# Side chains at the interface of a nanobody and an HPr domain

The target was an HPr domain-containing protein from Enterocloster.

Target sequence: MRTRRNAMQYLEIYFKNMEEMVDFVRRANTVEADVDLQFGHILVDAKSIQGVLAMGCGCHAKAVVHSQDPEDLERLKAKA

Starting nanobody, numbered sequentially along the chain, as is the target: QVQLVESGGGSVQAGGSLRLSCAASGVTLSSSATGWFRQAPGKQREFVAAITSDGSETYYADSVKGRFTITRDNAKNTMYLQMDSLKPEDTAVYYCNAGSSSDSDEPNNYWGQGTQVTVSS

In silico complex, binder last:
């Protein structure tokens, strides 16, 4: 059941190359809540491989996670 | 020095096929995800296809699924895009893209010069 929440969580991201973008989209697709990526003033669906890759690598983005569940944020973080 | 050189573009009739090649030097294509993008006149560059570093997964834009196939020959350090059932809307300059494993803060992705594909109705 998909439900938008009032509060959001945020994650700052730098996509160095295409592999990092692909891996992020995979992780976003494991999260039930809506996830957006903000590239400057442009907002794309973080679950859309086509939409995210179209922005190109070598850029900064902010993930906008539409839930208060901290596990959703943790699923988006790259494992060090 | 990193170089990506596309080839195989040209003119074909709708329904025809072309195979694009991207030969790489100075970077190993299997060390990162690599892919193809295209840009038609007056439009933004759009994603076409990608293949993961280990080759286990491929991704395609919805507009090309079932018609285009991305492959990679690691021994030749060359990536391919087989384009079948071509349509006039596939007309564009096609670019290959590869990254590197650099630890720099700077963008570390590379683009080829592009190869023109023209599909006549």
């Amino acid at each position: 059941m998909r439900t938008r929440r009032n509060a959001m969580q945020y994650l700052e991201i730098y996509f160095k190359n295409m592999e990092e973008m692909v891996d992020f989209v995979r992780r976003a697709n494991t999260v039930e809540a809506d996830v957006d990526l903000q590239f400057g003033h442009i907002l794309v669906d973080a679950k859309s491989i086509q939409g995210v890759l179209a922005m190109g690598c070598g850029c900064h983005a902010k993930a906008v996670v539409h839930s208060q569940d901290p596990e959703d944020l943790e699923r988006l973080k790259a494992k060090a | 020095q990193v170089q990506l050189v596309e080839s195989g573009g040209g003119s074909v009739q709708a329904g025809g096929s072309l195979r694009l090649s991207c030969a790489a030097s100075g970077v190993t294509l299997s060390s990162s995800a690599t892919g193809w993008f295209r840009q038609a006149p007056g439009k933004q560059r759009e994603f076409v296809a990608a293949i993961t570093s280990d080759g286990s997964e491929t991704y395609y834009a919805d507009s090309v699924k079932g018609r285009f196939t991305i492959t990679r020959d690691n021994a030749k350090n060359t990536m391919y895009l087989q384009m079948d059932s071509l349509k006039p809307e596939d007309t564009a300059v096609y670019y290959c893209n590869a990254g590197s494993s650099s630890d720099s803060d700077e963008p570390n992705n590379y683009w080829g010069q592009g190869t023109q594909v023209t599909v006549s109705s």

Every structure and every effect on binding described here was predicted by computation, and none was measured.

## CDR1 and CDR3 beside the target's Met18 helix

The first variant changed the binder's alanine 33 to glycine, and its predicted recognition of the target was poorer than that of the starting sequence. Ala33, in CDR1, had packed against the target's helical residues Met18 and Glu19, with a backbone hydrogen bond to Glu19. With glycine, the nanobody could not be placed on the target with confidence. Glycine lacks alanine's methyl group and makes the backbone more flexible, so the substitution probably removed both packing surface and local order. The starting sequence remained the parent sequence, on which the next variant was built.

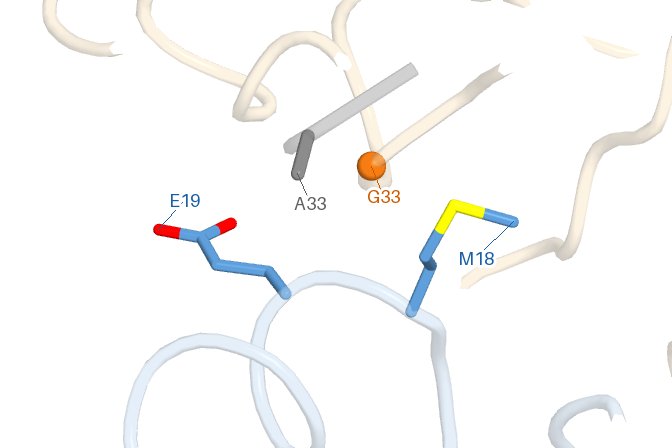
Alanine 33 to glycine beside the target's Met18 and Glu19, with the old side chain in gray, the new one in orange and target residues in blue. Here and below, any dashes link polar atoms that lie close in one sampled model; the discussion ignores those that don't recur across predictions.

Changing serine 101 to tyrosine, within the binder's CDR3, was predicted to disfavor binding. Ser101 had made no consistent contact with the target, yet the tyrosine variant had no reliable binding pose, so lost contacts did not explain the result. The binder's neighboring Ser100 and Ser102 formed backbone hydrogen bonds to the target's Asn17 and Lys16, respectively, and an aromatic ring between them may have disturbed the loop. Ser101 was retained.

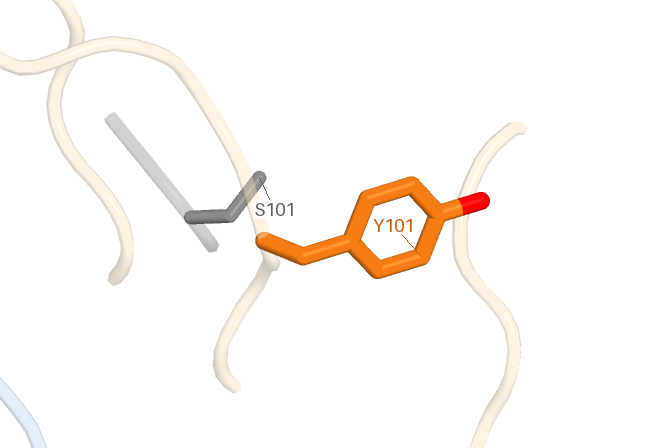
Serine 101 to tyrosine, with no target residue near enough to be drawn.

The sequence containing serine 32 to glycine, in CDR1, was predicted to bind more tightly than the parent sequence. Both residues only grazed the target's Glu19, so the contacts offered no explanation. Glycine can adopt backbone angles that are unfavorable for other residues, which may have helped CDR1 settle against the helix. Gly32 was carried forward.

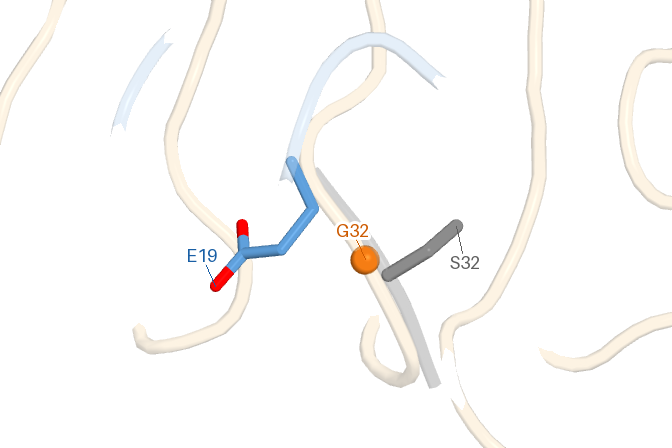
Serine 32 to glycine near the target's Glu19.

With alanine 33 changed to valine, the modelled binder engaged the target better than the parent sequence did. Val33 kept the packing on the target's Met18 and Glu19 and the backbone hydrogen bond to Glu19, and it also reached Val22, a turn further along the helix. Elsewhere, the binder's Phe37 gained contact with the target's Gly56 and its Tyr59 with Leu53, while its Asp62 lost a hydrogen bond to Gln50.

The order at position 33 was thus valine over alanine over glycine, although glycine had been tried in the earlier background. This suggested that a compact, branched hydrocarbon filled the nonpolar space by Met18 and Val22 more completely. Val33 joined Gly32 in the parent sequence.

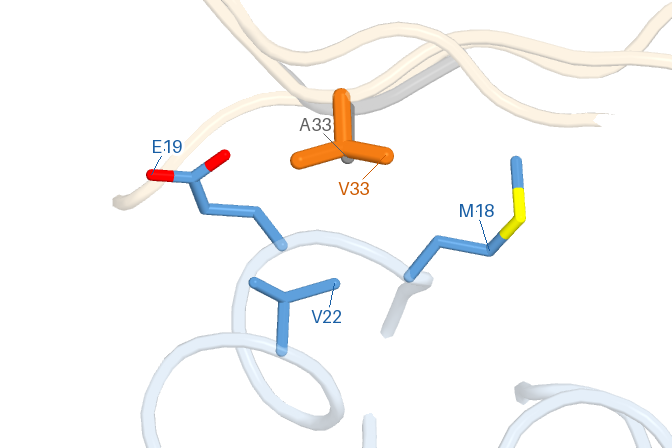
Alanine 33 to valine against the target's Met18, Glu19 and Val22.

Against this parent sequence, the variant with serine 31 changed to arginine was predicted to be about as good a binder. Neither side chain at this CDR1 position held a consistent contact with the target. Although the nearby helix carried acidic residues, the added positive charge found no steady partner, and the substitution was not adopted at this step.

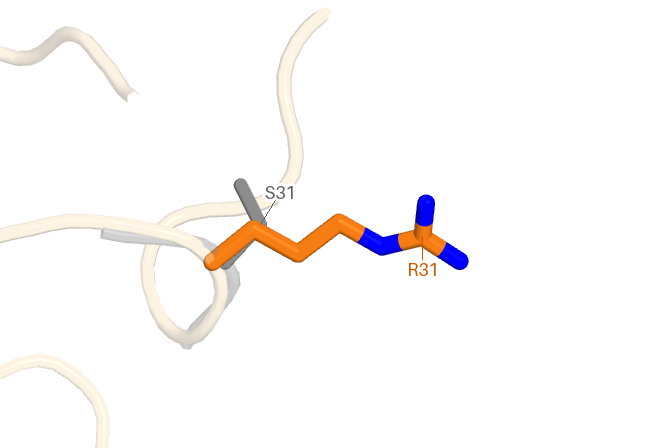
Serine 31 to arginine, with no target residue within drawing range.

## CDR3 at the target's Lys16 and Asn17

Following the substitution of asparagine 108 to aspartate, the complex showed essentially unchanged predicted binding. The binder's Asn108 had packed on the target's Lys16 and made a backbone hydrogen bond to Asn17, both in the loop just before the Met18 helix. Asp108 preserved that hydrogen bond and formed a salt bridge with Lys16. Charged groups must shed water to pair, and at a protein surface that cost often cancels the attraction, as it may have done here. The parent sequence kept Asn108.

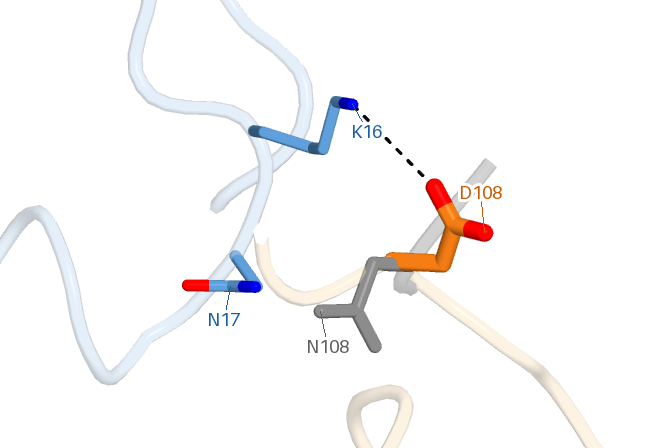
Asparagine 108 to aspartate beside the target's Lys16 and Asn17.

## CDR1 facing Met18 and Glu19

In the variant combining glycine 32 to leucine with threonine 34 to glutamate, predicted recognition was far poorer than in the parent sequence. The binder's Gly32 had only brushed the target's Glu19, and Thr34 had only brushed Met18. After the change, no dependable pose was found. Leucine may have restricted the backbone, while glutamate introduced a negative charge near a nonpolar patch and an acidic helix. The two effects could not be separated, and neither substitution was kept.

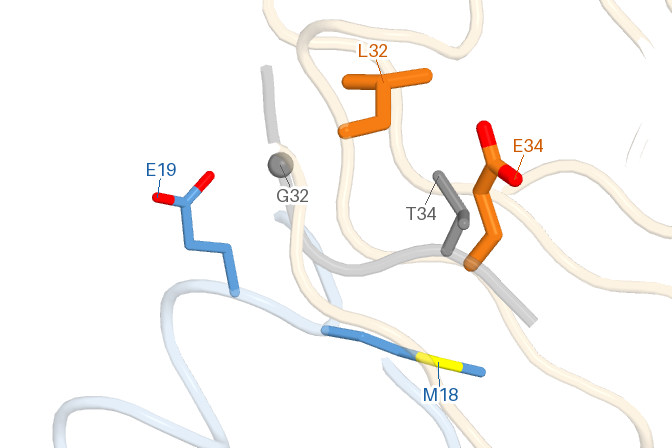
Threonine 34 to glutamate and glycine 32 to leucine, with the target's Met18 and Glu19.

Changing the binder's valine 33 to glutamine was predicted to disfavor binding strongly. Valine had packed on the target's Met18, Glu19 and Val22, whereas the glutamine variant could not be positioned reliably. Glutamine is longer and ends in a polar amide, which is costly to bury without hydrogen-bonding partners. Read alongside glycine and alanine, this implied that the site needed a nonpolar side chain of moderate size, and that added bulk alone was not enough. Val33 stayed.

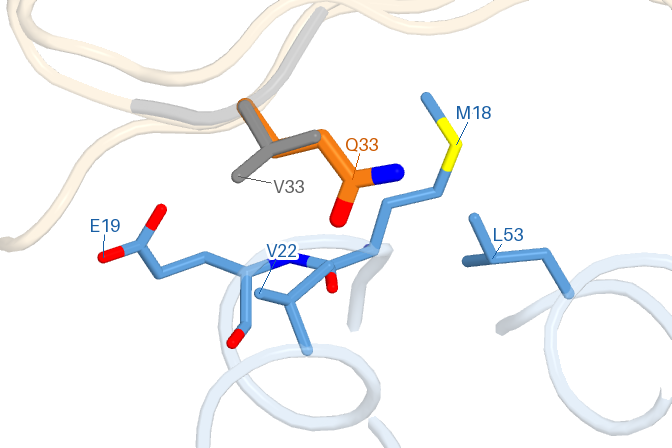
Valine 33 to glutamine, with the variant overlaid on the earlier design's pose, among the target's Met18, Glu19, Val22 and Leu53.

## CDR2 and CDR3 on the two helices and the adjoining loop

The sequence containing both tyrosine 59 to threonine and serine 100 to glycine was predicted to bind much more loosely. Tyr59, in CDR2, had lain against Ile49 and Leu53 on a second target helix, and the shorter threonine reached only Ile49. Ser100, in CDR3, had made a backbone hydrogen bond to the target's Asn17, which glycine hardly touched. The binder also lost the backbone hydrogen bonds from Tyr60 to the target's Gln50 and from Asn108 to Asn17, along with the packing of Asn109 on Asn17.

Contacts therefore thinned on both sides of the interface, and neither substitution could be blamed alone. The loss at position 100 illustrated that even a backbone bond can depend on the side chain, probably through its influence on loop shape. Both original residues were retained.

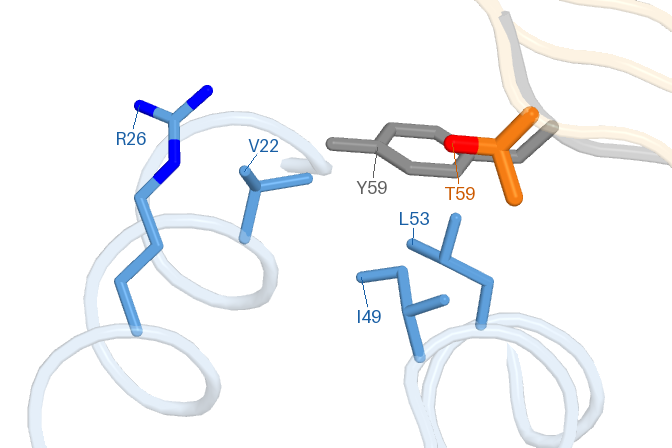
Tyrosine 59 to threonine, with the target's Val22, Arg26, Ile49 and Leu53.

With asparagine 97 changed to aspartate at the base of CDR3, the target was engaged far worse in the model than by the parent sequence. Asn97 had packed on the target's Met18. Asp97 still did so, and it added packing on Asn17 and a hydrogen bond to the Met18 backbone, while the binder's Asn108 lost its backbone bond to Asn17. The two side chains are almost identical in shape, so a likely cause was the cost of enclosing a negative charge beside methionine, which the new contacts did not repay. Asn97 was kept.

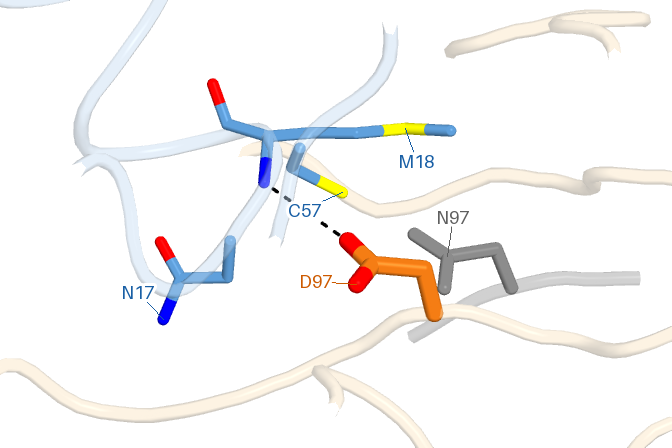
Asparagine 97 to aspartate near the target's Asn17, Met18 and Cys57.

Compared with the parent sequence, the variant carrying glutamate 57 to tyrosine and serine 101 to arginine was predicted to be a much weaker binder. Glu57, in CDR2, had formed a salt bridge with the target's Arg26, and Ser101 by this stage packed on the target's Glu19. The double variant gave no trustworthy pose. Tyrosine could not replace the charge pairing, and arginine, despite the acidic residues nearby, may have been too large for position 101, as suspected earlier for tyrosine. Either could have been responsible, and both were discarded.

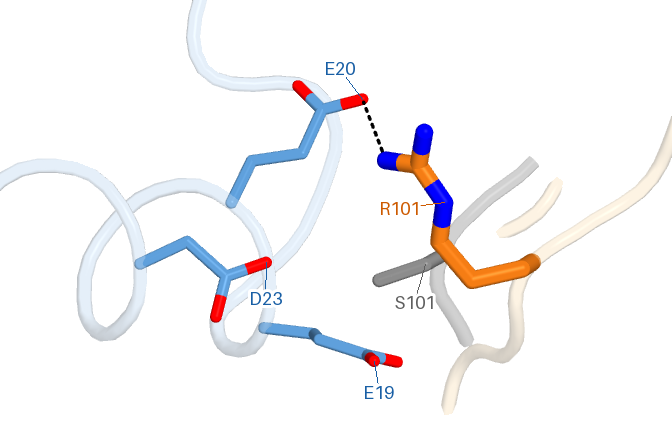
Serine 101 to arginine, with the target's Glu19, Glu20 and Asp23.

## The end of CDR1 over Met18

After the substitution of glycine 35 to valine, the complex showed greatly impaired predicted binding. The binder's Gly35 had scarcely touched the target's Met18, whereas valine packed against it. New contacts also appeared between the binder's Tyr59 and the target's Val22, and between Asn109 and Cys57. However, Val33 lost its backbone hydrogen bond to Glu19, Phe37 left the target's Gly56, and Tyr59 left Leu53. The absence of a side chain at position 35 had probably made room for Met18, and filling that room appeared to shift the whole fit. Gly35 remained.

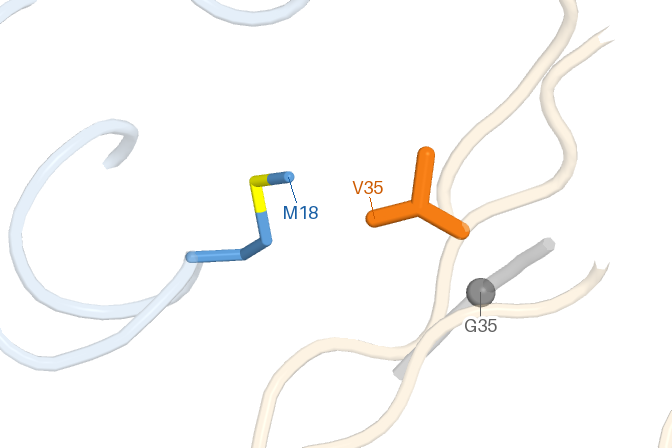
Glycine 35 to valine against the target's Met18.

In the threonine 34 to isoleucine variant, recognition was computed to be poorer than in the parent sequence. Both side chains made only marginal contact with the target's Met18, so the interface contacts did not account for the difference. Threonine may have supported the local shape of the binder in a way that the larger, nonpolar isoleucine did not. Thr34 was retained.

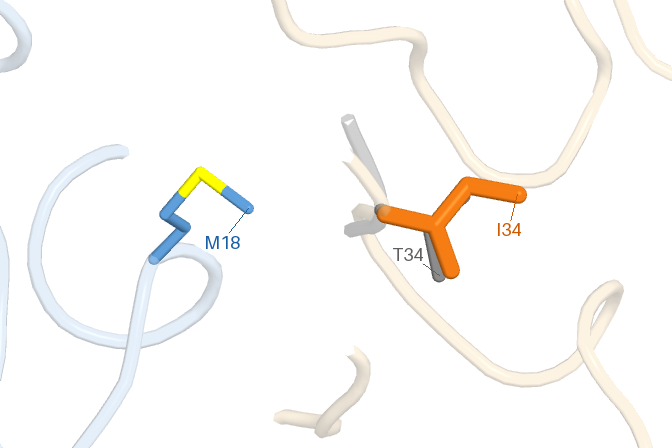
Threonine 34 to isoleucine near the target's Met18.

## CDR3 along the Lys16 loop, and the edge of CDR1

Together, asparagine 108 to tryptophan and asparagine 109 to aspartate in CDR3 were predicted to disfavor binding strongly. Asn108 had packed on the target's Lys16 and made a backbone hydrogen bond to Asn17. Asn109 had packed on both residues and hydrogen-bonded to the Lys16 backbone. With the pair replaced, the position of the nanobody became uncertain. Tryptophan may have crowded the loop, and aspartate, unlike asparagine, cannot normally donate a side-chain hydrogen bond to a backbone carbonyl. Their separate contributions were unknown, and neither was kept.

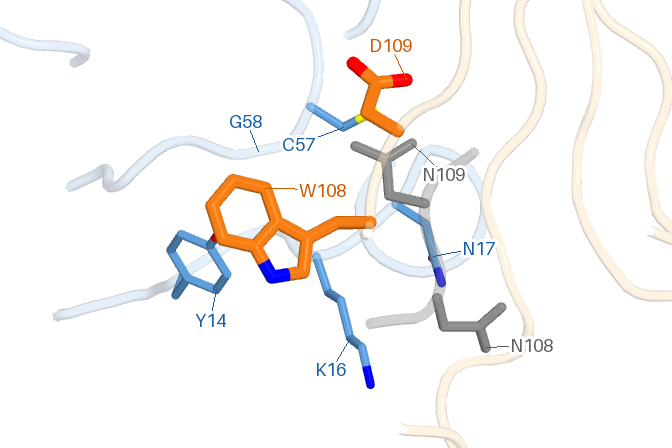
Asparagine 109 to aspartate and asparagine 108 to tryptophan, with the target's Tyr14, Lys16, Asn17, Cys57 and Gly58.

The sequence containing serine 31 to arginine and asparagine 108 to threonine was predicted to bind more tightly than the parent sequence. Arg31 just reached the target's Glu19, where serine had made no steady contact. Thr108 gave up the packing on Lys16 but kept the backbone hydrogen bond to Asn17. The binder's Ser101 gained hydrogen bonds to the target's Asn17 and Glu20 and a backbone bond to Glu19, while Val33 lost its own backbone bond to Glu19.

Arg31 alone had been neutral in the same parent sequence, which pointed to Thr108 or to the combination, although threonine was never tried alone. Its branched side chain may have reshaped CDR3 so that Ser101 met the start of the helix. Both substitutions were carried forward.

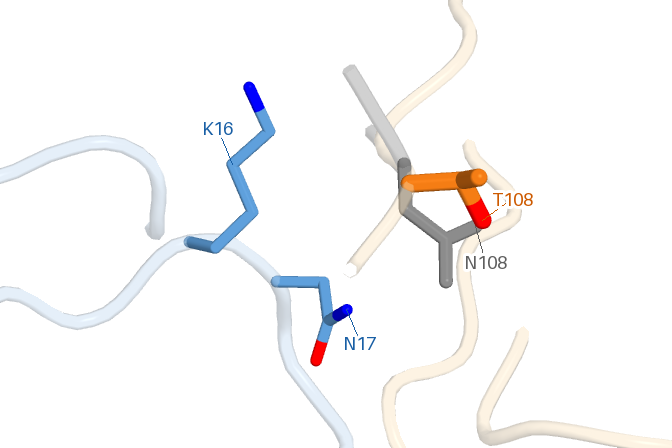
Asparagine 108 to threonine beside the target's Lys16 and Asn17.

With arginine 31 changed to lysine, the binder was predicted to engage the target about as well as the parent sequence did. Both positively charged side chains only skimmed the target's Glu19. Like the earlier exchange of serine for arginine, this suggested a tolerant position at the rim of the interface. Arg31 was retained.

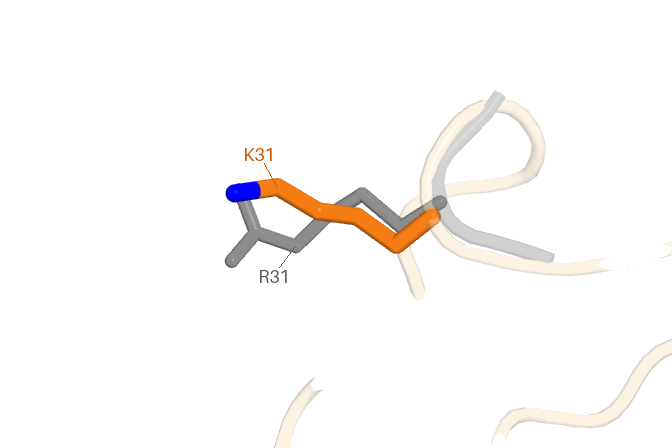
Arginine 31 to lysine, with no target residue close enough to appear.

## The complete interface

The best design overall carried serine 31 to arginine, serine 32 to glycine, alanine 33 to valine and asparagine 108 to threonine. It was predicted to bind far better than the starting nanobody, and its interface was modelled with confidence.

Final sequence: QVQLVESGGGSVQAGGSLRLSCAASGVTLSRGVTGWFRQAPGKQREFVAAITSDGSETYYADSVKGRFTITRDNAKNTMYLQMDSLKPEDTAVYYCNAGSSSDSDEPTNYWGQGTQVTVSS

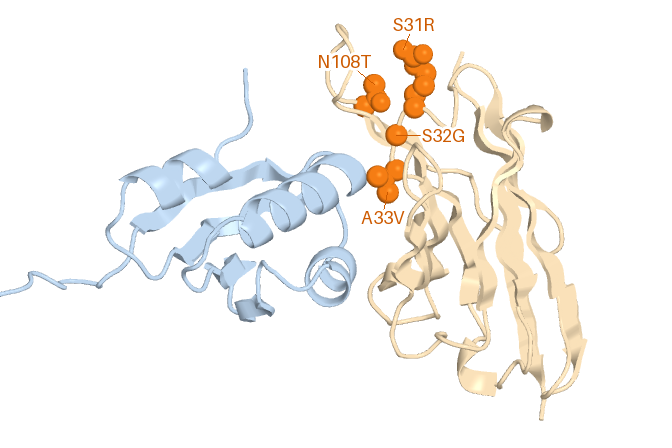
The whole final complex, with the target in pale blue, the binder in pale orange and the side chains that differ from the start as orange spheres.

The predictions favored a mostly nonpolar enclosure for the target's Met18, formed by the binder's Val33, Phe37, Phe47, Ala50 and Asn97. Within it, they preferred a compact hydrophobic side chain at position 33, glycine at 35 and a neutral amide at 97, with glycine at 32 and threonine at 34 alongside. On the target's second helix, the binder's Phe47 covered Leu53 and Ala54, Tyr59 covered Ile49 and Leu53, and the Tyr60 backbone bonded to Gln50. The binder's Glu57 paired with the target's Arg26. These contacts on the second helix and Arg26 were never tested singly, so their individual importance remained uncertain.

Along the target's Lys16, Asn17, Glu19 and Glu20, the predictions favored small, neutral, hydrogen-bonding residues in CDR3: serines at 100 to 102, Thr108 and Asn109, with Pro107 resting on Lys16. Position 31 offered room for variation. The changes to avoid, according to the predictions, were glycine or a long polar side chain at 33, added bulk at 34, 35 or 101, and a negative charge at 97 beside the target's Met18.